# Interface mutations in a minibinder modelled against PhnG

The binder covered a surface of PhnG, a bacterial protein of the phosphonate C-P lyase system, made up of a β-sheet face, an exposed strand at its edge and an adjacent helix. The starting design, a 63-residue minibinder, laid its second helix across the sheet and paired its third strand with the exposed edge.

Target sequence: MKPDKHKDPTIARRQYWMGVLARAGAPALEDALNGLDSRPAYTLLRAPETGMAMIRARADGAGRRFNLGEMTITRCSLRLEGDAPVVGHGYVAGRNRRHAELAALFDALFQADPDAELHDRIIPPLQARREEALKRQAVKTAATRVNFFTMARGQDKED

Starting binder sequence: MTKEEIVKEAGFIDEDDLVFLLSILLFLAVDPDLDMIEYEKKGKKHIFRDLENDIEIKVKFEN

In silico complex, binder last:
């Protein structure tokens, strides 16, 4: 069986949940944390910090690049303590430091969960909540601020 | 430049740290093919060029 050149199933699964975590927002992730049986212990490897990214791409294939946007991004990295010292990374849009930290934490928790029990309990409800919020926003404002992370995630599944 | 060299020079925690930064910032493309990523540092800016999708990313975090 030949390996798929542009797909690594482990990376693709992880990119998917990272996208869901990034779009969920800190309040939803805080609720998910409070629903755990015990508080996970971890050490920050890189405390939440904010940066700026500029993204340019060709729009028409004619060789010109256009700014796709400028983006404030916050990142955090941490390592779980205990029996599974897994490293988690969080990258979220905006300046919410807690959001980035919680995203990193759940990234690590999902990796440490060999049966995907935690993932399956948390990620599908978060995704459903986002879809409902987008539907409500579209009705109210016809907003087109499409999820940046959805486009990155959706290339493999929504086409 | 190799993945390991980029990770070290740009101050990433590990390769996954680099992969996920690029995955978020290359949202229009596919999983990053690090062999198709050029890296350049200009002062405090990190410049990544995705040669497969013709995308350029400039990013800077706290000094």
């Amino acid at each position: 069986m030949k390996p798929d050149k542009h797909k690594d199933p482990t990376i693709a699964r992880r990119q998917y949940w990272m996208g869901v975590l990034a779009r969920a927002g800190a309040p939803a992730l805080e609720d998910a944390l409070n629903g755990l049986d015990s508080r996970p212990a971890y050490t920050l490897l890189r405390a939440p910090e904010t940066g700026m990214a500029m993204i340019r791409a060709r729009a028409d294939g004619a060789g010109r690049r256009f700014n796709l946007g400028e983006m404030t991004i916050t990142r955090c990295s941490l390592r779980l303590e205990g029996d599974a010292p897994v490293v988690g990374h969080g990258y979220v849009a905006g300046r919410n430091r807690r959001h980035a930290e919680l995203a990193a934490l759940f990234d690590a928790l999902f990796q440490a969960d060999p049966d995907a029990e935690l993932h399956d309990r948390i990620i599908p409800p978060l995704q459903a909540r986002r879809e409902e919020a987008l539907k409500r926003q579209a009705v109210k404002t016809a907003a087109t601020r499409v999820n940046f992370f959805t486009m990155a995630r959706g290339q493999d599944k929504e086409d | 430049m190799t993945k390991e060299e980029i990770v070290k020079e740009a101050g990433f925690i590990d390769e996954d740290d680099l992969v996920f930064l690029l995955s978020i910032l290359l949202f229009l493309a596919v999983d990053p093919d690090l062999d198709m990523i050029e890296y350049e540092k200009k002062g405090k800016k990190h410049i990544f060029r995705d040669l497969e999708n013709d995308i350029e990313i400039k990013v800077k975090f706290e000094n």

All structures and effects were computed by a predictive model, and none was measured in the laboratory. Each variant was made from the best design up to that point, called the parent sequence, and was compared with it. All mutations were in the binder, and target residues are labelled as such.

## The second helix and its adjoining loop

With isoleucine in place of Asp17, predicted target engagement was greatly reduced relative to the parent sequence. From the second helix, Asp17 had formed a salt bridge with target Arg46, rested against target His89 and hydrogen-bonded to target Tyr91. Isoleucine is branched close to the backbone and has no polar group, so either shape or chemistry could have been responsible. The variant could not be placed reliably on the target and was set aside.

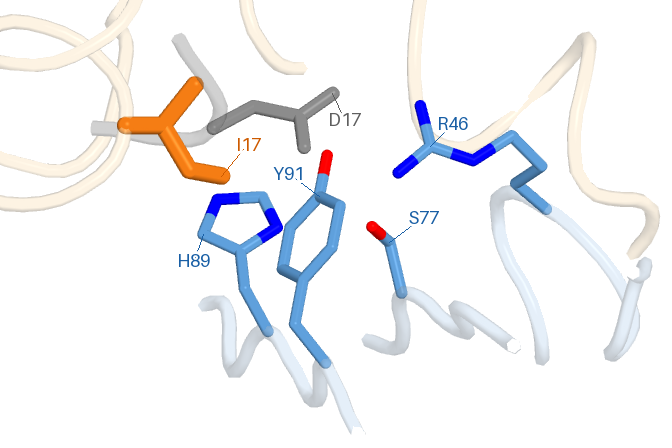
Isoleucine in place of Asp17, overlaid on the parent pose, with the old side chain gray, the new one orange and target Arg46, Ser77, His89 and Tyr91 blue. In every panel, a dashed line is a polar contact in that particular model; some don't hold up in repeat predictions, and the text doesn't count them.

In models of the complex, the variant with phenylalanine in place of Ile24 and tyrosine in place of Glu56 bound more favorably than the parent sequence. Ile24 had touched only target Tyr91, whereas Phe24 also reached target Met71, Ile73, Val92 and Ala93, a hydrophobic patch suited to a broad ring. Tyr56 kept the backbone hydrogen bond to target Arg56 and exchanged a salt bridge for packing against that residue and target Met54. This comparison could not apportion the gain, and both mutations were carried forward.

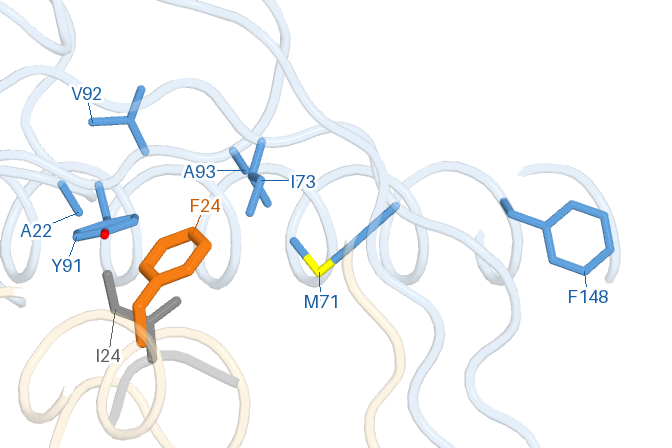
Phenylalanine in place of Ile24, among target residues including Met71, Ile73, Tyr91, Val92 and Ala93.

Modelling suggested that, with aspartate in place of Ala29, the binder gained affinity. Ala29, in the loop after the second helix, had no consistent partner, and Asp29 only grazed target Lys7 and Gln15. A negative charge near the lysine may have helped, but such marginal contacts did not establish a cause. Asp29 joined the parent sequence.

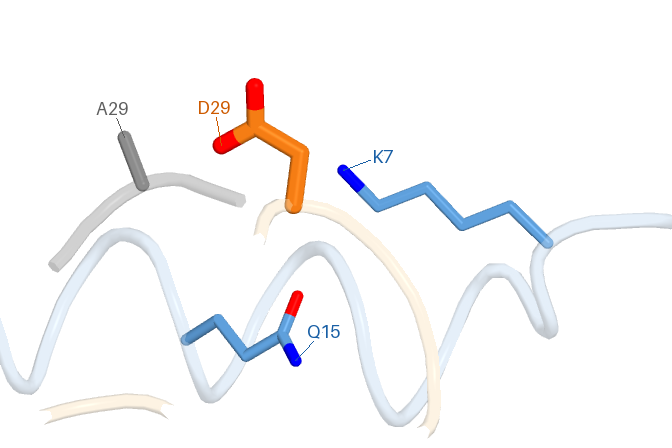
Aspartate in place of Ala29 near target Lys7 and Gln15, with the earlier binder overlaid on the new pose.

## The sheet face and the paired strand

The predicted effect of phenylalanine in place of Asp17, together with histidine in place of Glu62, was strongly negative. Asp17 had engaged target Arg46, His89 and Tyr91, while Glu62 had shared a backbone hydrogen bond with target Thr50. No dependable binding geometry emerged for the variant, and it was dropped. Crowding at position 17 would be consistent with the isoleucine result, although His62 may also have contributed.

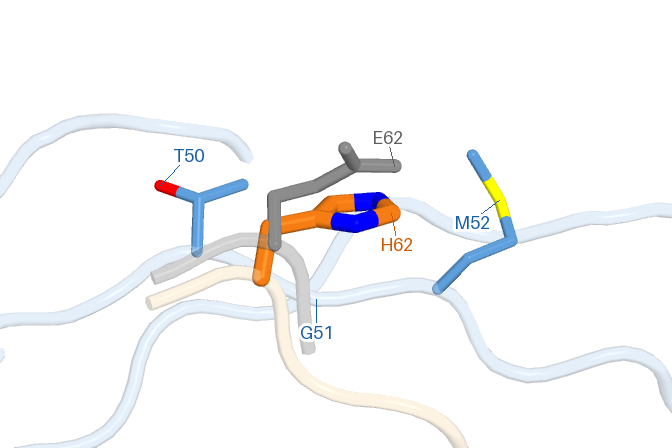
Histidine in place of Glu62, beside target Thr50, Gly51 and Met52.

The computed outcome of threonine in place of Leu28 and tryptophan in place of Val59 was a loss of binding. Residue 28 remained at the fringe of target Gln15, and Trp59 lay against target Ala53 as valine had, so the much larger ring found no additional partner. New contacts appeared elsewhere, including one between binder Phe27 and target Met71, which left the decline unexplained. Neither mutation was kept.

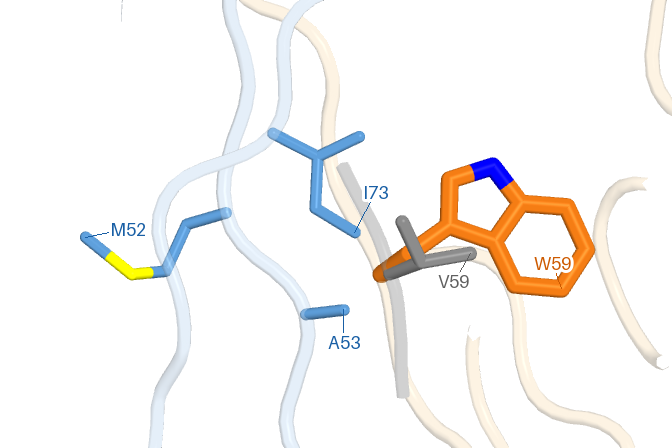
Tryptophan in place of Val59, with target Met52, Ala53 and Ile73.

Carrying glutamate in place of Ile13 and histidine in place of Phe20, the binder was predicted to bind worse than the parent sequence. Glu13 stayed against target Leu45, Arg46 and His89 but no longer reached target Ser77. His20 formed hydrogen bonds to target Arg14 and the backbone of target His89, while giving up the contacts of phenylalanine with target Ile11 and Gln15. The new polar interactions may not have repaid the loss of two hydrophobic side chains, and the pair was discarded.

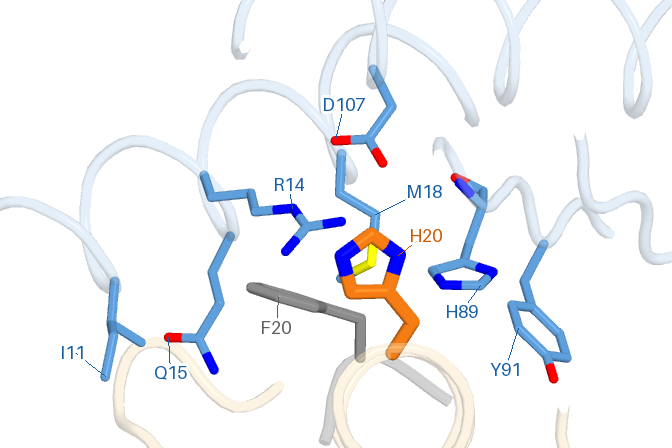
Histidine in place of Phe20, among target residues including Ile11, Arg14, Gln15, Met18, His89 and Tyr91.

With glutamate in place of Phe61, modelled target engagement fell far below that of the parent sequence. At the end of the third strand, the phenyl ring had lain against target Glu49, Gly51, Ile73 and Arg75. Glu61 formed a salt bridge with the arginine, but it lost that packing and brought a negative charge close to target Glu49. These costs probably outweighed the new ion pair, and Phe61 was retained.

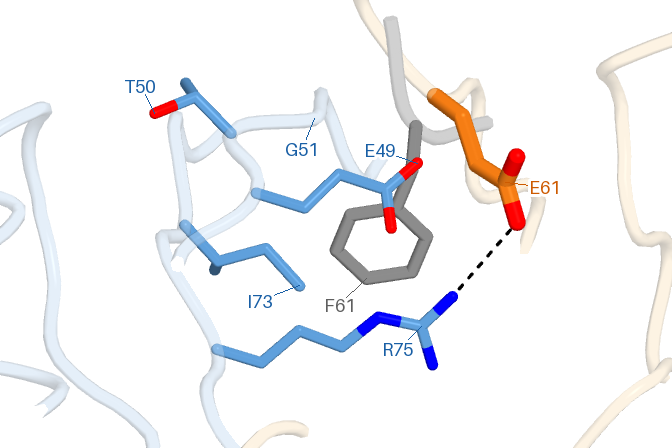
Glutamate in place of Phe61, with target Glu49, Thr50, Gly51, Ile73 and Arg75.

In the modelled complex, the variant with arginine in place of Val30 bound about as favorably as the parent sequence. The contact of valine with target Lys7 disappeared, but the backbone hydrogen bond to target Gln15 persisted. This suggested that the side chain mattered little at this loop position. The parent sequence was unchanged.

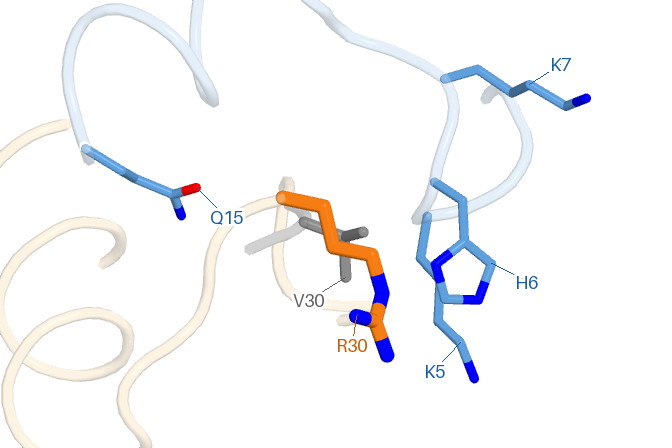
Arginine in place of Val30, near target Lys5, His6, Lys7 and Gln15.

Modelling indicated that, with histidine in place of Phe61, the binder lost much of its affinity. His61 hydrogen-bonded to target Arg75 but did not reproduce the packing of phenylalanine, and binder Val59 lost touch with target Ala53. Together with the glutamate result, this implied that the site favored a nonpolar ring over a polar partner for its arginine. The mutation was not kept.

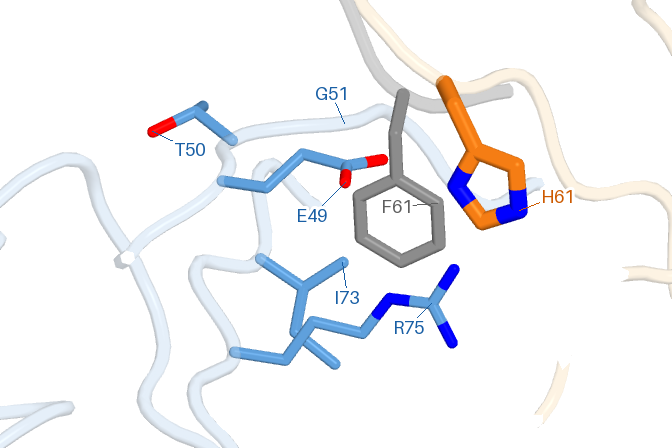
Histidine in place of Phe61, with target Glu49, Thr50, Gly51, Ile73 and Arg75.

## The sheet face and the neighboring target helix

The effect of threonine in place of Asp17 and glutamate in place of Phe20 on predicted binding was strongly negative. In the parent sequence, Asp17 had sat against target Arg46, His89 and Tyr91, and Phe20 had bridged the target helix and target Tyr91. The variant had no trustworthy placement and was discarded. Threonine branches near the backbone as isoleucine does, which may have mattered, but its effect could not be separated from that of Glu20.

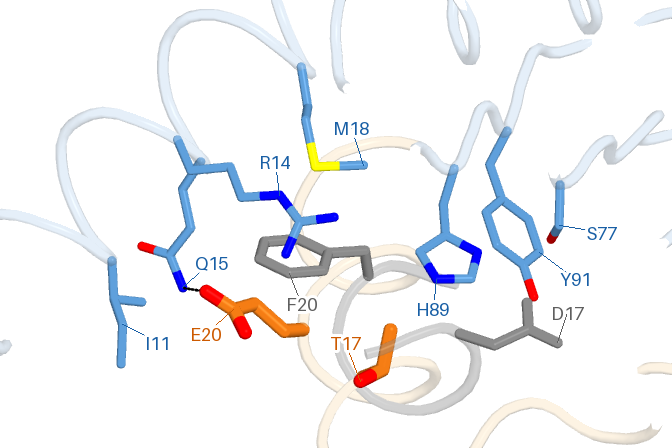
Glutamate in place of Phe20 and threonine in place of Asp17, with target residues including Arg14, Met18, His89 and Tyr91.

The predicted outcome of serine in place of Asp17 was no real change in binding. Ser17 lost the salt bridge to target Arg46 and the side-chain hydrogen bond to target Tyr91, yet kept a backbone hydrogen bond to that tyrosine and the contact with target His89. The charge therefore appeared dispensable, and the position seemed instead to favor a small polar residue without a branch next to the backbone. Asp17 stayed in the parent sequence.

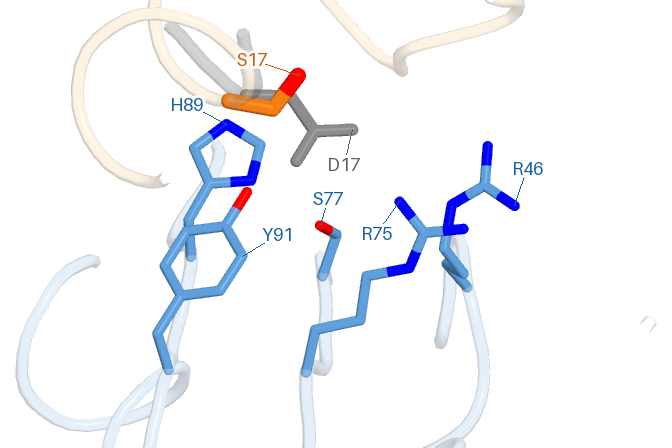
Serine in place of Asp17, with target Arg46, Arg75, Ser77, His89 and Tyr91.

Carrying asparagine in place of Ser23 and histidine in place of Asp31, the binder was expected to bind worse than the parent sequence. Asn23 still touched target Gln15 but lacked the hydrogen bond that serine had made to it. His31 met target Ile11 as aspartate had, while binder Phe20 lost its contact with that residue. The shorter serine may have suited the hydrogen bond better, although neither mutation was tested alone. Both were dropped.

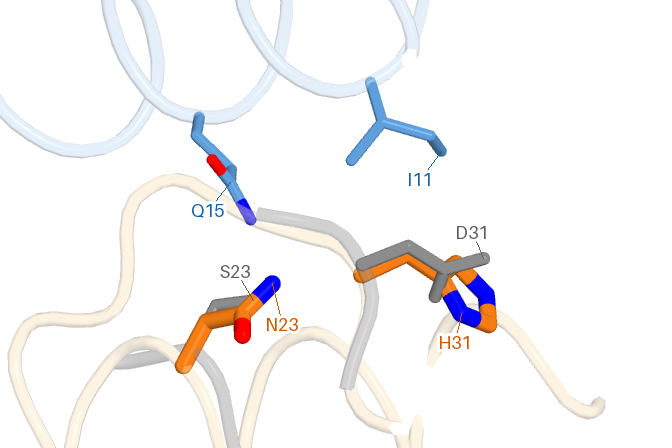
Histidine in place of Asp31 and asparagine in place of Ser23, beside target Ile11 and Gln15.

With glutamate in place of Ile13 and valine in place of Leu25, computed target engagement was comparable to that of the parent sequence, which was retained. Glu13 again lost target Ser77, but this time formed a salt bridge with target Arg46. Val25 kept the contact with target Ala53 and also reached target Ile55. Glutamate was thus tolerated at position 13 in this pairing, perhaps because the new contacts offset the lost packing.

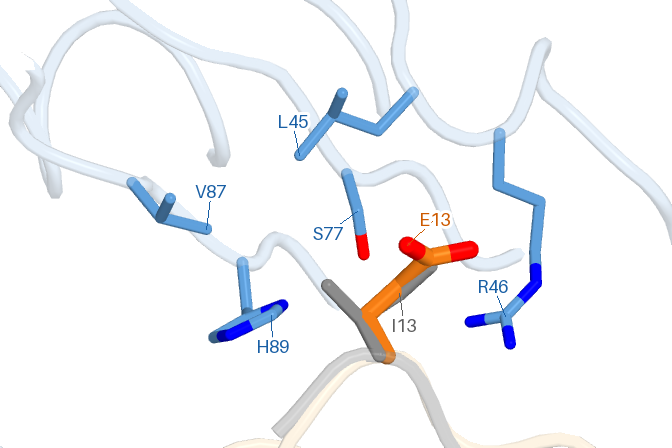
Glutamate in place of Ile13, with target Leu45, Arg46, Ser77, Val87 and His89.

## The strand edge and the helix-facing loop

In models of the complex, the variant with valine in place of Lys60 and glutamate in place of Phe61 bound far less favorably than the parent sequence. Lys60 had paired through its backbone with target Met52, next to the site occupied by binder Phe61. The position of the variant on the target was too uncertain to assign contacts. Glu61 had already caused a large predicted loss alone and was probably sufficient here. Neither mutation was carried forward.

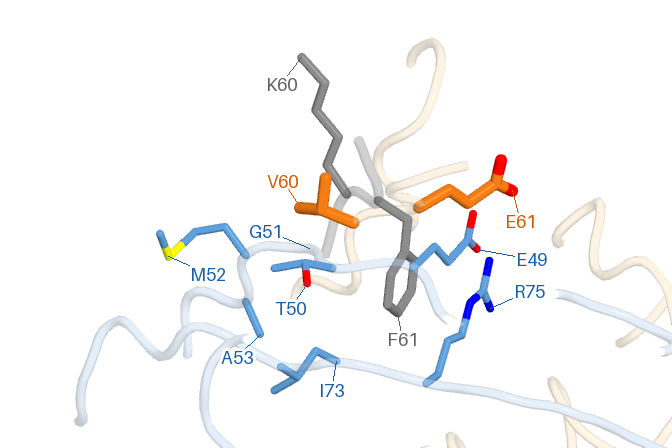
Glutamate in place of Phe61 and valine in place of Lys60, overlaid on the parent pose near target residues including Glu49, Met52, Ile73 and Arg75.

Modelling suggested that, with glycine in place of Phe27 and tyrosine in place of Leu28, the binder gained affinity. Residue 27 had no persistent target contact before or after. Leu28 had only brushed target Gln15, whereas Tyr28 lay against target Gln15, Met18 and Gly19, where the glycine leaves room for a ring on the helix surface. The added packing was a plausible cause, though a more flexible backbone at binder Gly27 may have assisted. Both mutations entered the parent sequence.

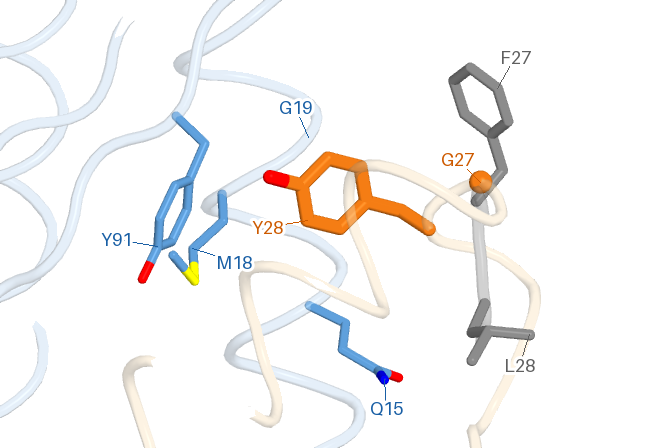
Tyrosine in place of Leu28 and glycine in place of Phe27 near target Gln15, Met18, Gly19 and Tyr91, with the earlier binder overlaid on the new pose.

The predicted effect of glutamate in place of Tyr56, a return to the starting residue, was neutral. The backbone hydrogen bond to target Arg56 remained, while packing against target Met54 gave way to salt bridges with target Arg56 and Arg65. The two kinds of interaction seemed roughly interchangeable, which pointed to Phe24 as the main source of the earlier joint gain. Tyr56 was retained.

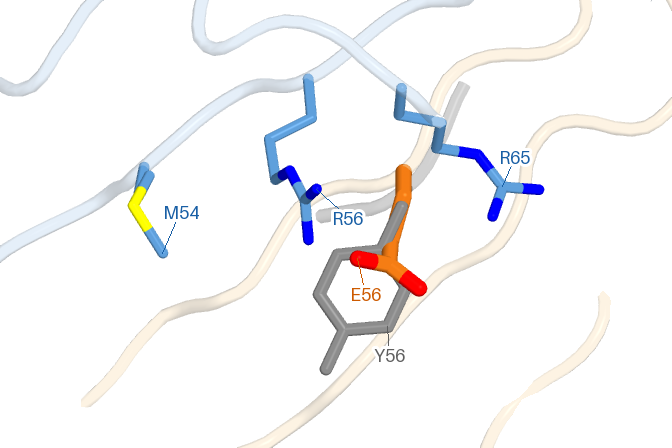
Glutamate in place of Tyr56, with target Met54, Arg56 and Arg65.

## The surface around target Tyr91

The computed outcome of methionine in place of Leu21 was a gain in binding. Both side chains rested on target Tyr91. Elsewhere, binder Leu25 regained contact with target Ala53 and binder Val30 recovered a backbone hydrogen bond to target Gln15, while binder Asp17 lost its backbone bond to target Tyr91. The flexible, unbranched methionine may have let the helix settle better, but its own contacts gave no explanation. Met21 was carried forward.

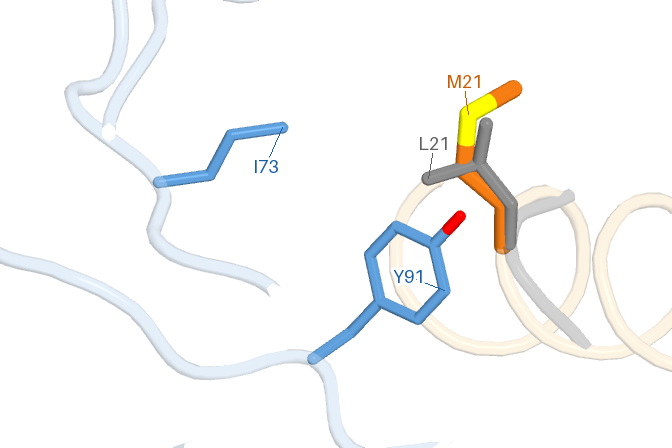
Methionine in place of Leu21, beside target Ile73 and Tyr91.

Carrying aspartate in place of Phe20 and glutamate in place of Tyr56, the binder was predicted to bind like the parent sequence. Asp20 lost target Ile11 and Gln15, touched target Met18 and Tyr91, and formed a salt bridge with target Arg14 as binder Asp16 lost its own. It also lay near the like charge of target Asp107. Glu56 again paired with target Arg56. The new salt bridges may have balanced the lost aromatic packing, and the parent sequence was kept.

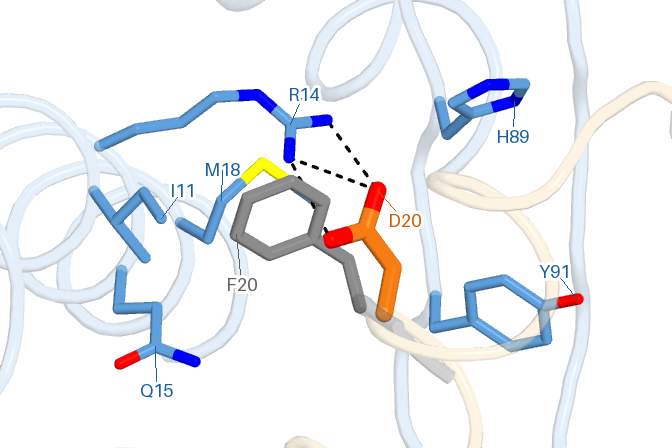
Aspartate in place of Phe20, with target Ile11, Arg14, Gln15, Met18, His89 and Tyr91.

With phenylalanine in place of Met21 and glutamine in place of Tyr28, modelled target engagement was comparable to that of the parent sequence. Phe21 rested on target Tyr91 as methionine had. Gln28 left the patch formed by target Gln15, Met18 and Gly19, instead touching target Tyr16 and hydrogen-bonding to target Arg23. These contacts may have substituted for those of the ring, or the two mutations may have offset each other. Neither was adopted.

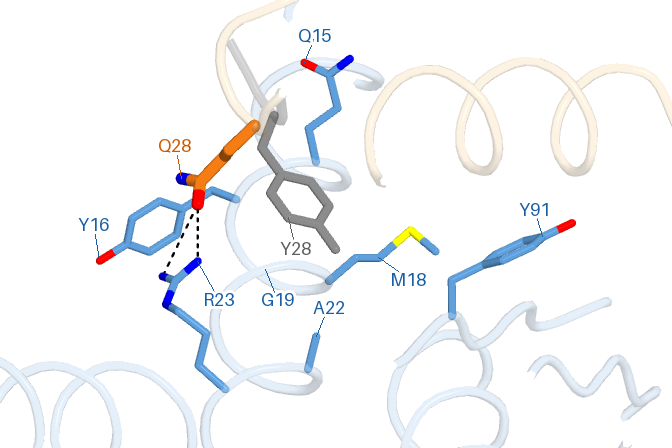
Glutamine in place of Tyr28, among target residues including Gln15, Tyr16, Met18, Gly19 and Arg23.

## The whole interface

The best design was the variant that introduced Met21, which also carried Phe24, Gly27, Tyr28, Asp29 and Tyr56. It ranked far above the starting design, and its interface was predicted with confidence.

Final binder sequence: MTKEEIVKEAGFIDEDDLVFMLSFLLGYDVDPDLDMIEYEKKGKKHIFRDLENDIYIKVKFEN

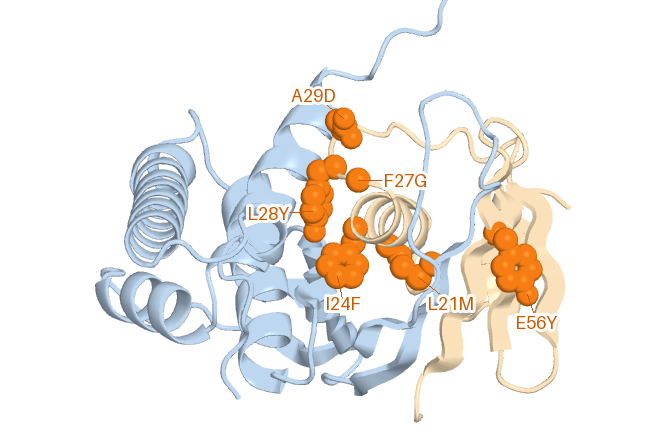
The final complex, with the target pale blue, the binder pale orange and the side chains that differ from the starting design shown as orange spheres.

The predictions favored a binder that paired its backbone with target Thr50, Met52, Met54 and Arg56 and covered the adjoining sheet with nonpolar side chains. Binder positions 61 and 17 were the most sensitive of those tested. Position 61 favored phenylalanine against target Gly51, Ile73 and Arg75, and position 17 favored a small polar residue, aspartate or serine, beside target His89 and Tyr91. The models also preferred phenylalanine at 24 on the hydrophobic patch, methionine over leucine at 21, and a loop bearing Gly27, Tyr28 and Asp29 beside the target helix. Positions 30 and 56 were more permissive, while positions 13 and 20 accepted acidic residues in some combinations.

The predictions disfavored bulky or β-branched residues at binder position 17 and polar replacements at 61, even those that offered a salt bridge or hydrogen bond. Smaller penalties accompanied Thr28 with Trp59, Glu13 with His20, and Asn23 with His31, each judged as a pair.